Researcher: The target is a bacterial mRNA interferase: MLRGEIYWADLNPVVGSEIAKIRPVLIVSNDINNEYGSTITVLPITSSTAKVYPFEVRLLSSEGGLKSESKIKANQVRTIDKLRIRSRLGAIAKSRMEEVNRALLIHLALV

The starting design is a 78-residue minibinder: GEEEEEARAEDANGPTAKEDAREDDRMFLALIRWLRRYRRKVASAGSTSPAALSKVVSETEATNARIYGEFVREELQQ

Here is the predicted structure of the unmutated complex.
Amino acid sequence: MLRGEIYWADLNPVVGSEIAKIRPVLIVSNDINNEYGSTITVLPITSSTAKVYPFEVRLLSSEGGLKSESKIKANQVRTIDKLRIRSRLGAIAKSRMEEVNRALLIHLALV
Amino acid sequence: GEEEEEARAEDANGPTAKEDAREDDRMFLALIRWLRRYRRKVASAGSTSPAALSKVVSETEATNARIYGEFVREELQQ
Repeated sequence: MLRGEIYWADLNPVVGSEIAKIRPVLIVSNDINNEYGSTITVLPITSSTAKVYPFEVRLLSSEGGLKSESKIKANQVRTIDKLRIRSRLGAIAKSRMEEVNRALLIHLALV
Repeated sequence: GEEEEEARAEDANGPTAKEDAREDDRMFLALIRWLRRYRRKVASAGSTSPAALSKVVSETEATNARIYGEFVREELQQ
């Protein structure tokens, strides 16, 4: 598992407005953690793209192994147990990860 | 198996996408309300000078108003 890869993940159970269900996630934790840690930090992905907030990144159809136009939700950043991770979908380009980094900074008020 | 479960979850994106869209709409309305409050704070300064504005809004508020104000304007043009 590497930063910038997309996997299916089981995000249940959740509380309140947390993103639920089995859905694609983007790995955003560093690769030292990804190799040696028991947890991993991810961003959920949705196919609901009518709005794309400044803390979200639009993905085109077929990016990262996705079947449809999607968006990455940095406002739903979550650290999960690696046991929640399922099959690999693909990876996004480094230039797209730069947009993800910006979205995280906006969400975390680090801009 | 595991592959069938994952495929079935992907096919069921409809209900999840609909829930995601409702959350987006709730947040959009909340942003509009927040931007209206921000504009009222700025108006209360009586001046657009940096010194007057800094007394009624923080740097963080001003940054958010710029970022999310542009987003809201773009969305309302659609």

Where do they meet?

Modeller: Binder helix 1 lies by target W8. On helix 2, binder D20 pairs with target R23, D24 with K71 and K73, and D25 with K51. Binder M27 and F28, along with I67, Y68 and F71 on helix 4, surround the target's K51–F55 loop. All structures and binding effects here are computed, not measured.

Researcher: What do A21E, Y68L, F71L and E75R do together?

Modeller: Computed binding goes down sharply. Binder Y68 originally rests on target P54 and F55, and F71 on V52, Y53 and P54, while binder A21 and E75 only graze the surface. The mutant has no reliable pose. Losing the aromatic rings is a plausible cause, but no substitution is isolated.

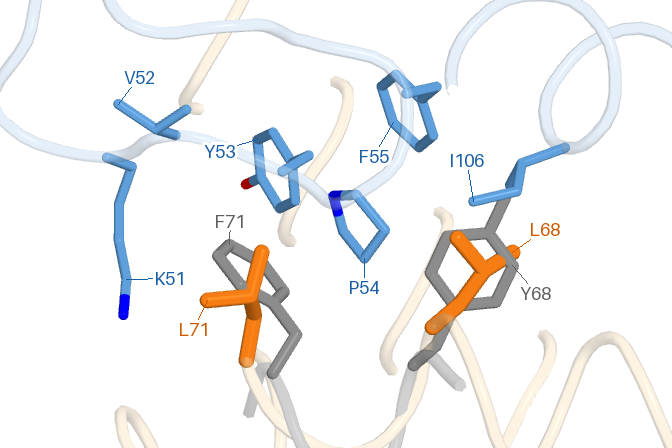
Binder F71L and Y68L near target V52, Y53, P54 and F55, with old side chains gray, new ones orange and target residues blue. Here and below, any dashes link polar atoms that lie close in one sampled model; the discussion ignores those that don't recur across predictions.

Researcher: And E10F, in helix 1?

Modeller: It ranks higher and becomes the incumbent, the design that further substitutions build on. Glutamate touches only target W8. Phenylalanine also reaches P24, I45, T46, S47, L66 and S70, with a backbone hydrogen bond to S47. A large nonpolar ring probably suits this partly hydrophobic patch better than a carboxylate.

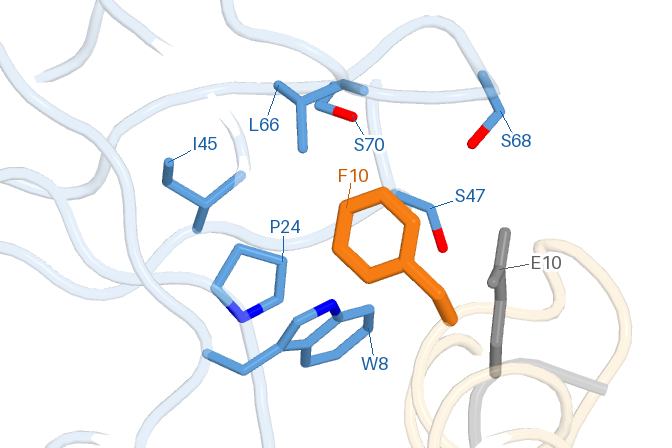
Binder E10F among target W8, P24, I45 and S47, with the old binder overlaid on the new pose.

Researcher: How does L31D, in helix 2, fare?

Modeller: The calculation disfavors it. Leucine only brushes target Y53, whereas aspartate hydrogen-bonds to it, but binder D24 loses its packing and backbone hydrogen bond with Y53. The new bond may come at the expense of a better arrangement nearby.

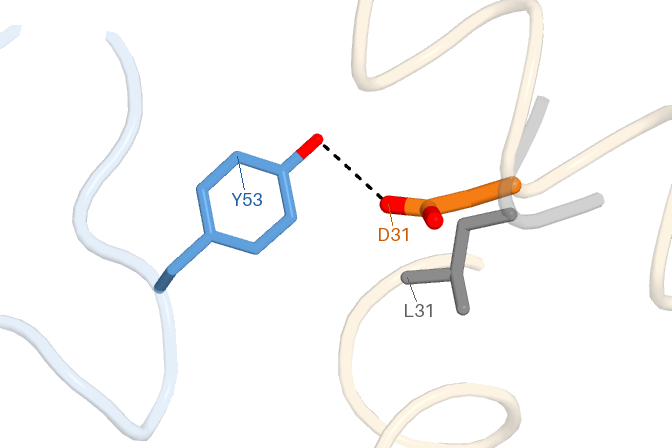
Binder L31D beside target Y53.

Researcher: What about Y68N with F71Y?

Modeller: That mutant is far less likely to bind, by the model. It cannot be placed with confidence, so its contacts are unknown. Asparagine removes the ring that lay against target P54 and F55, and tyrosine adds a hydroxyl that may be costly to bury. Either could be responsible.

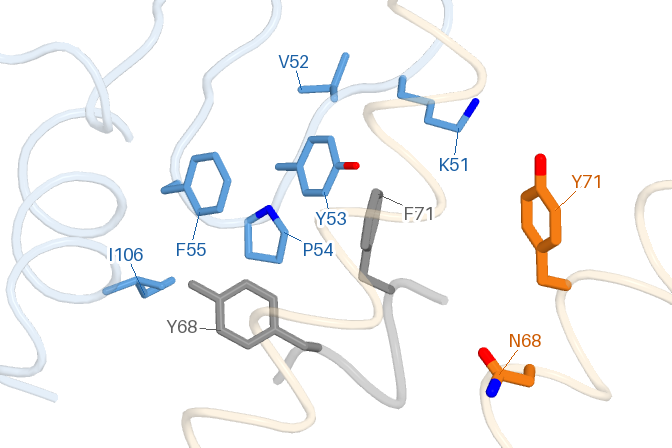
Binder Y68N and F71Y, overlaid on the earlier pose, near target V52, Y53, P54 and F55.

Researcher: And E3I with E6A, in helix 1?

Modeller: Computed binding goes up, and both are carried forward. Binder E3 has no lasting contact, whereas isoleucine lies against target W8 and R86. Alanine gives up binder E6's hydrogen bond to target W8 but still touches that ring and adds I22. Binder A7 also settles against W8. A less charged helix face seems to suit the tryptophan, though the credit cannot be divided.

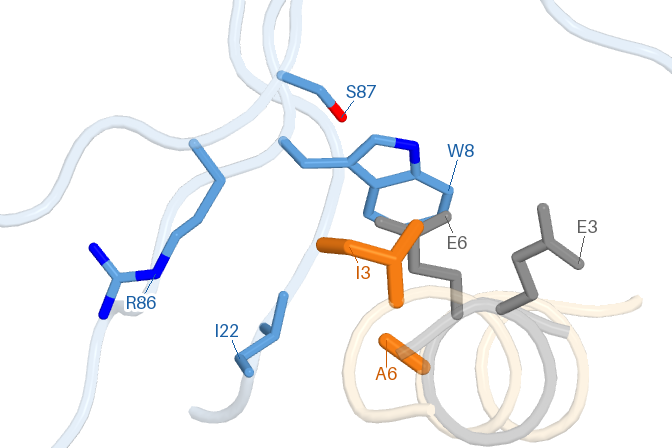
Binder E6A and E3I near target W8, I22 and R86.

Researcher: What does F71V do alone?

Modeller: It ranks lower than the incumbent. Phenylalanine spans target V52, Y53 and P54, while valine reaches only Y53. Hydrogen bonds around target S47 also shift, but the simplest reading is that valine is too short to cover the loop.

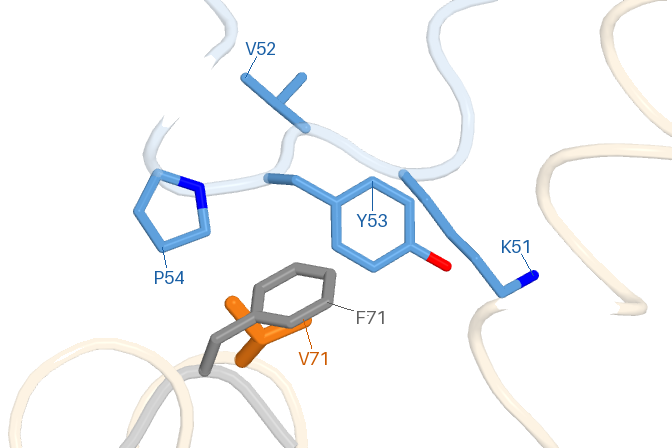
Binder F71V beside target V52, Y53 and P54.

Researcher: And N13G, in the loop after helix 1?

Modeller: Computed binding is about level, so N13 stays. Asparagine makes no persistent contact, and glycine just skims target S47. Binder D11 and A12 lose backbone hydrogen bonds to S47, D11 gains a bond to target S68, and binder F10 trades target W8 for S70. These shifts may offset one another.

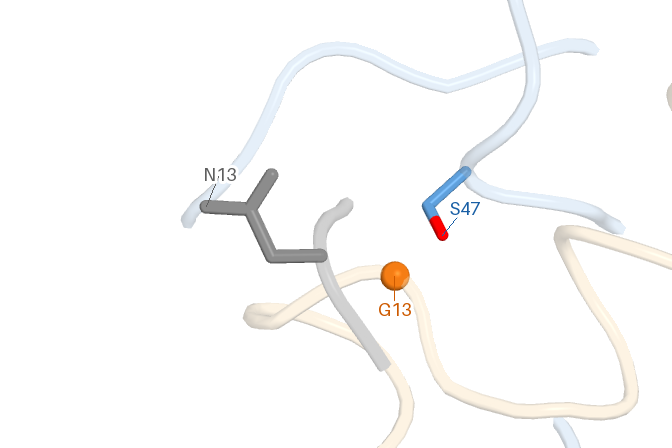
Binder N13G near target S47.

Researcher: Suppose I3E, F10E, R22E and A43S come together.

Modeller: The mutant is disfavored by the calculation. Glutamates at binder positions 3 and 10 make no stable contact, forfeiting the packing those positions had around target W8. Binder positions 22 and 43 stay out of contact before and after, so the helix 1 reversals are the likelier cause.

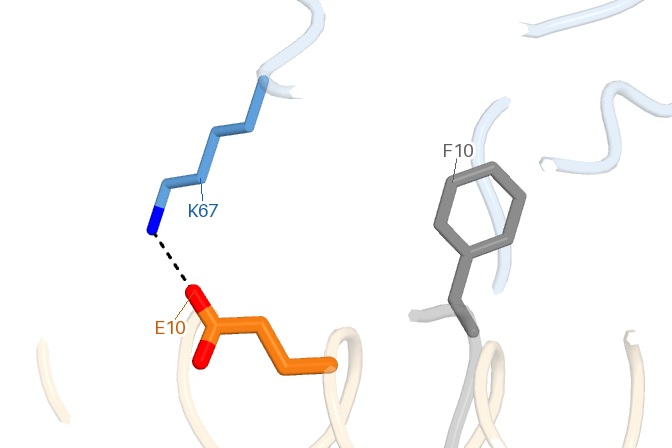
Binder F10E with target K67, the old binder overlaid on the new pose.

Researcher: How about I3G, D11S, A12L and T16Y?

Modeller: Computed binding goes down. Glycine loses isoleucine's hold on target W8 and R86 and may loosen the helix. In the binder's loop, S11 keeps the backbone hydrogen bond to target S47, but L12 loses it. Binder Y16 retains target K21 and adds R23, apparently without compensating. The individual effects remain unresolved.

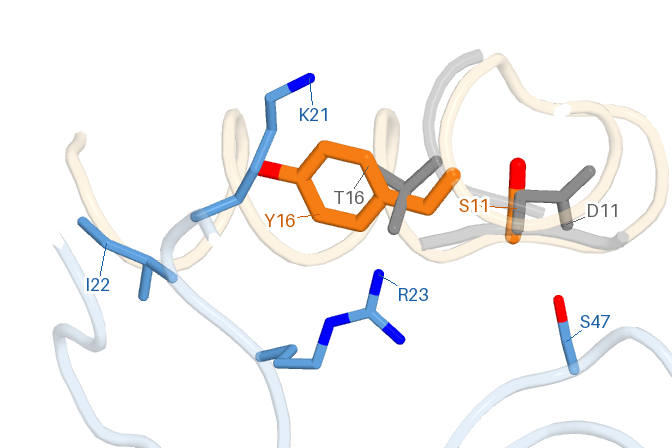
Binder T16Y and D11S near target K21, R23 and S47.

Researcher: What happens with D20F and Y68Q?

Modeller: The mutant ranks far lower, with no dependable pose. In the incumbent, binder D20 forms a salt bridge with target R23 and a hydrogen bond with T46, neither of which a phenyl ring can supply. Glutamine also removes the aromatic surface facing target P54 and F55. Both losses may matter.

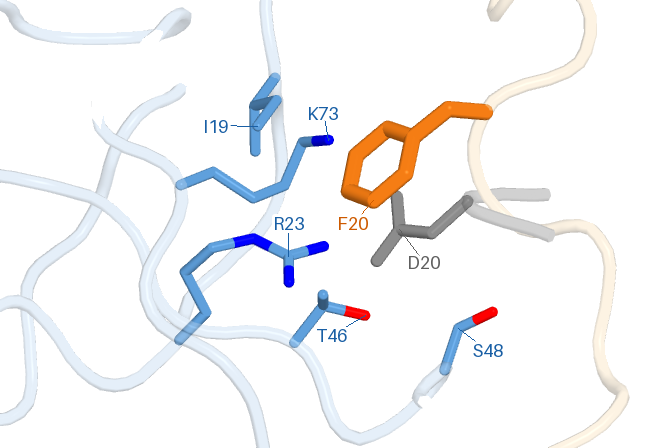
Binder D20F near target R23, T46 and K73.

Researcher: And F10Q?

Modeller: By the model, it is less likely to bind. Glutamine keeps target W8 and the backbone hydrogen bond to S47, but loses the packing against P24, I45, T46 and S47. Binder D11 and A12 lose their bonds to S47 too. A flexible polar side chain seems a poor replacement for the ring.

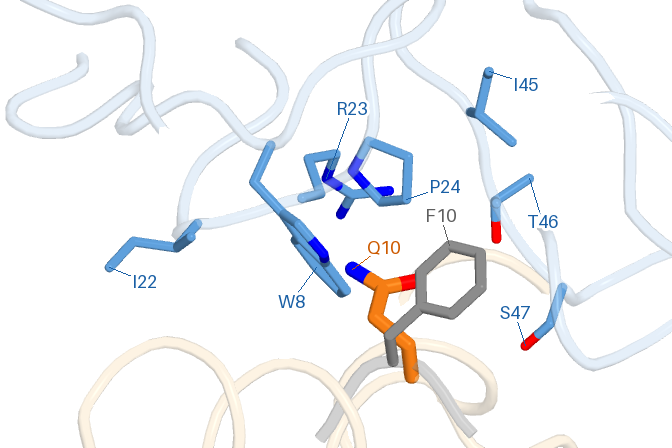
Binder F10Q among target W8, P24, I45 and S47.

Researcher: What of E74R, in helix 4?

Modeller: It ranks about the same and is not kept. Neither side chain holds a contact with the target, which probably explains why reversing the charge matters so little.

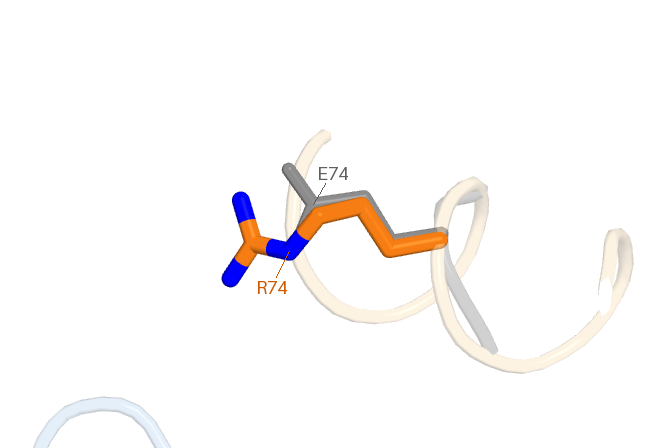
Binder E74R, with no target residue close enough to draw.

Researcher: And E23N, M27Q, T63I and Y68F together?

Modeller: The calculation favors this mutant, making it the incumbent. Binder F68 keeps target P54 and F55 and adds I106. Binder Q27 retains methionine's contact with target Y53 but loses F55. Binder position 63 still only grazes target V111, and position 23 stays unengaged. Shedding the tyrosine hydroxyl may suit the nonpolar patch, but nothing isolates that effect.

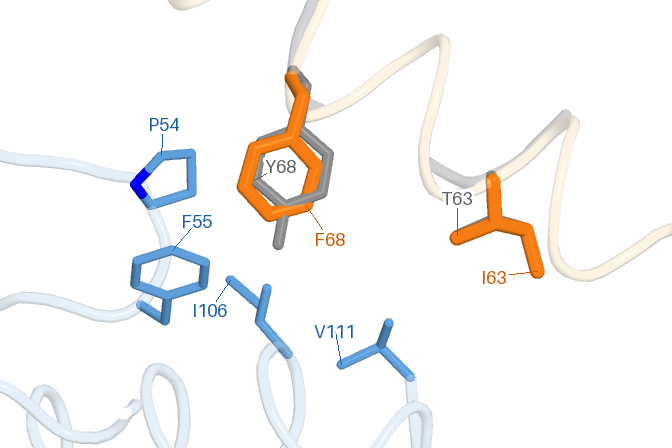
Binder Y68F and T63I near target P54, F55, I106 and V111.

Researcher: What do I3A, E19R, D20F and F71D give?

Modeller: Computed binding goes down steeply, and no trustworthy pose emerges. The substitutions remove the acids paired with target K21 and R23, shorten a side chain against W8, and put a charge where a ring covered V52, Y53 and P54. Any of these could contribute.

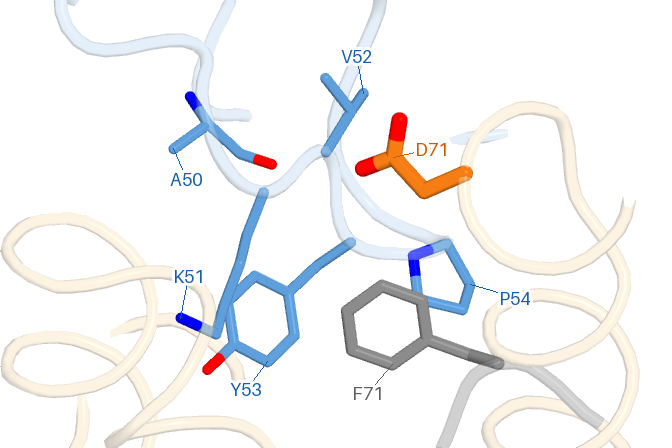
Binder F71D, overlaid on the earlier pose, near target V52, Y53 and P54.

Researcher: How does F10L compare?

Modeller: It ranks lower. Leucine touches target W8 and R23 and keeps the backbone hydrogen bond to S47, but misses P24, I45 and T46. Binder E2 and I3 also let go of target R86, and binder A6 of W8. Being hydrophobic appears insufficient here without the ring's size and shape.

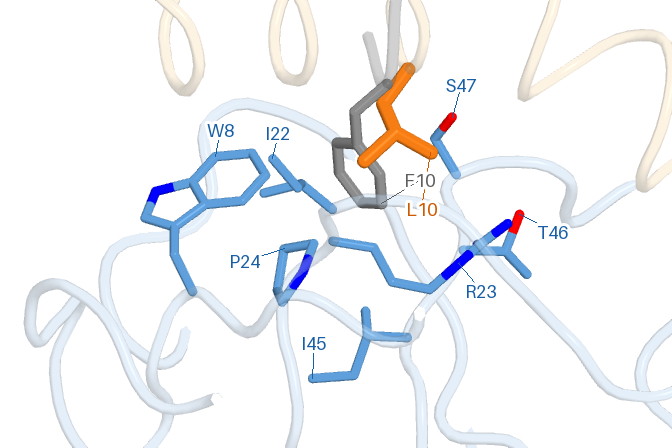
Binder F10L among target W8, R23, P24 and I45.

Researcher: And E2R, in helix 1?

Modeller: Computed binding is essentially unchanged, so E2 stays. Glutamate pairs with target R86 but sits near the like-charged D10. Arginine pairs with D10 instead, and both touch target I22. One salt bridge seems to stand in for the other.

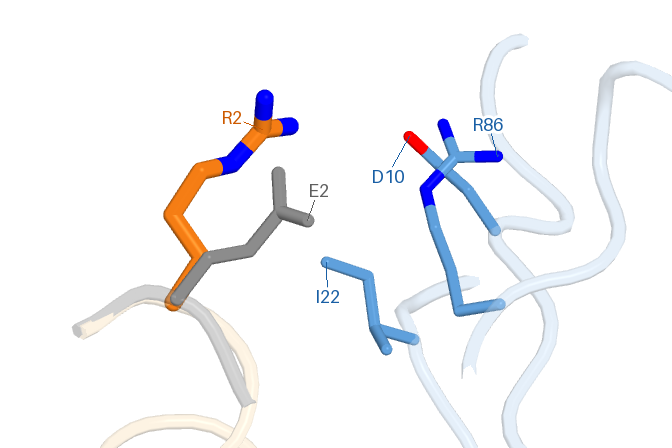
Binder E2R near target D10, I22 and R86.

Researcher: Which design is best overall?

Modeller: The one carrying E3I, E6A, E10F, E23N, M27Q, T63I and Y68F. It ranks far higher than the start, and its interface is confidently predicted. Its sequence is: GEIEEAARAFDANGPTAKEDARNDDRQFLALIRWLRRYRRKVASAGSTSPAALSKVVSETEAINARIFGEFVREELQQ

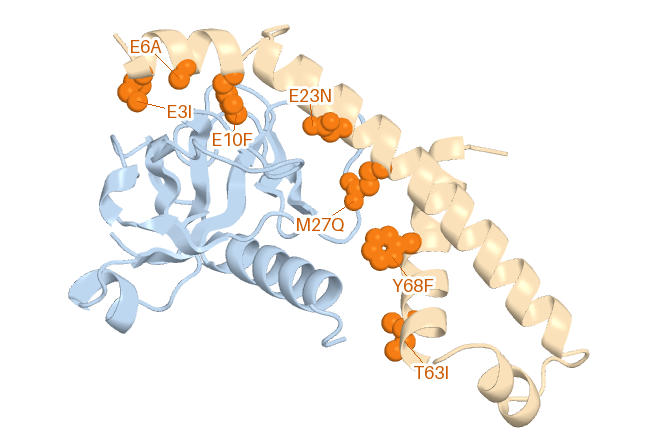
The final complex, with the target pale blue, the binder pale orange and side chains that differ from the start as orange spheres.

Researcher: So what does this target want from a binder?

Modeller: The predictions favor nonpolar packing from helices 1 and 4, with acids on helix 2. The clearest preferences are for phenylalanine at binder position 10, against target W8, P24 and I45, and at position 71, across target V52, Y53 and P54. Binder I3 and A6 near target W8, and a ring at position 68 near target P54 and F55, are supported only by combined substitutions. Binder E19, D20, D24 and D25 complement the target's lysines and R23, though none is varied alone.

The calculation argues against glutamate, glutamine or leucine at binder position 10, valine at 71 and aspartate at 31. Combinations that remove D20 or the ring at 68 rank far lower. Charge reversals at positions 2 and 74 make little predicted difference.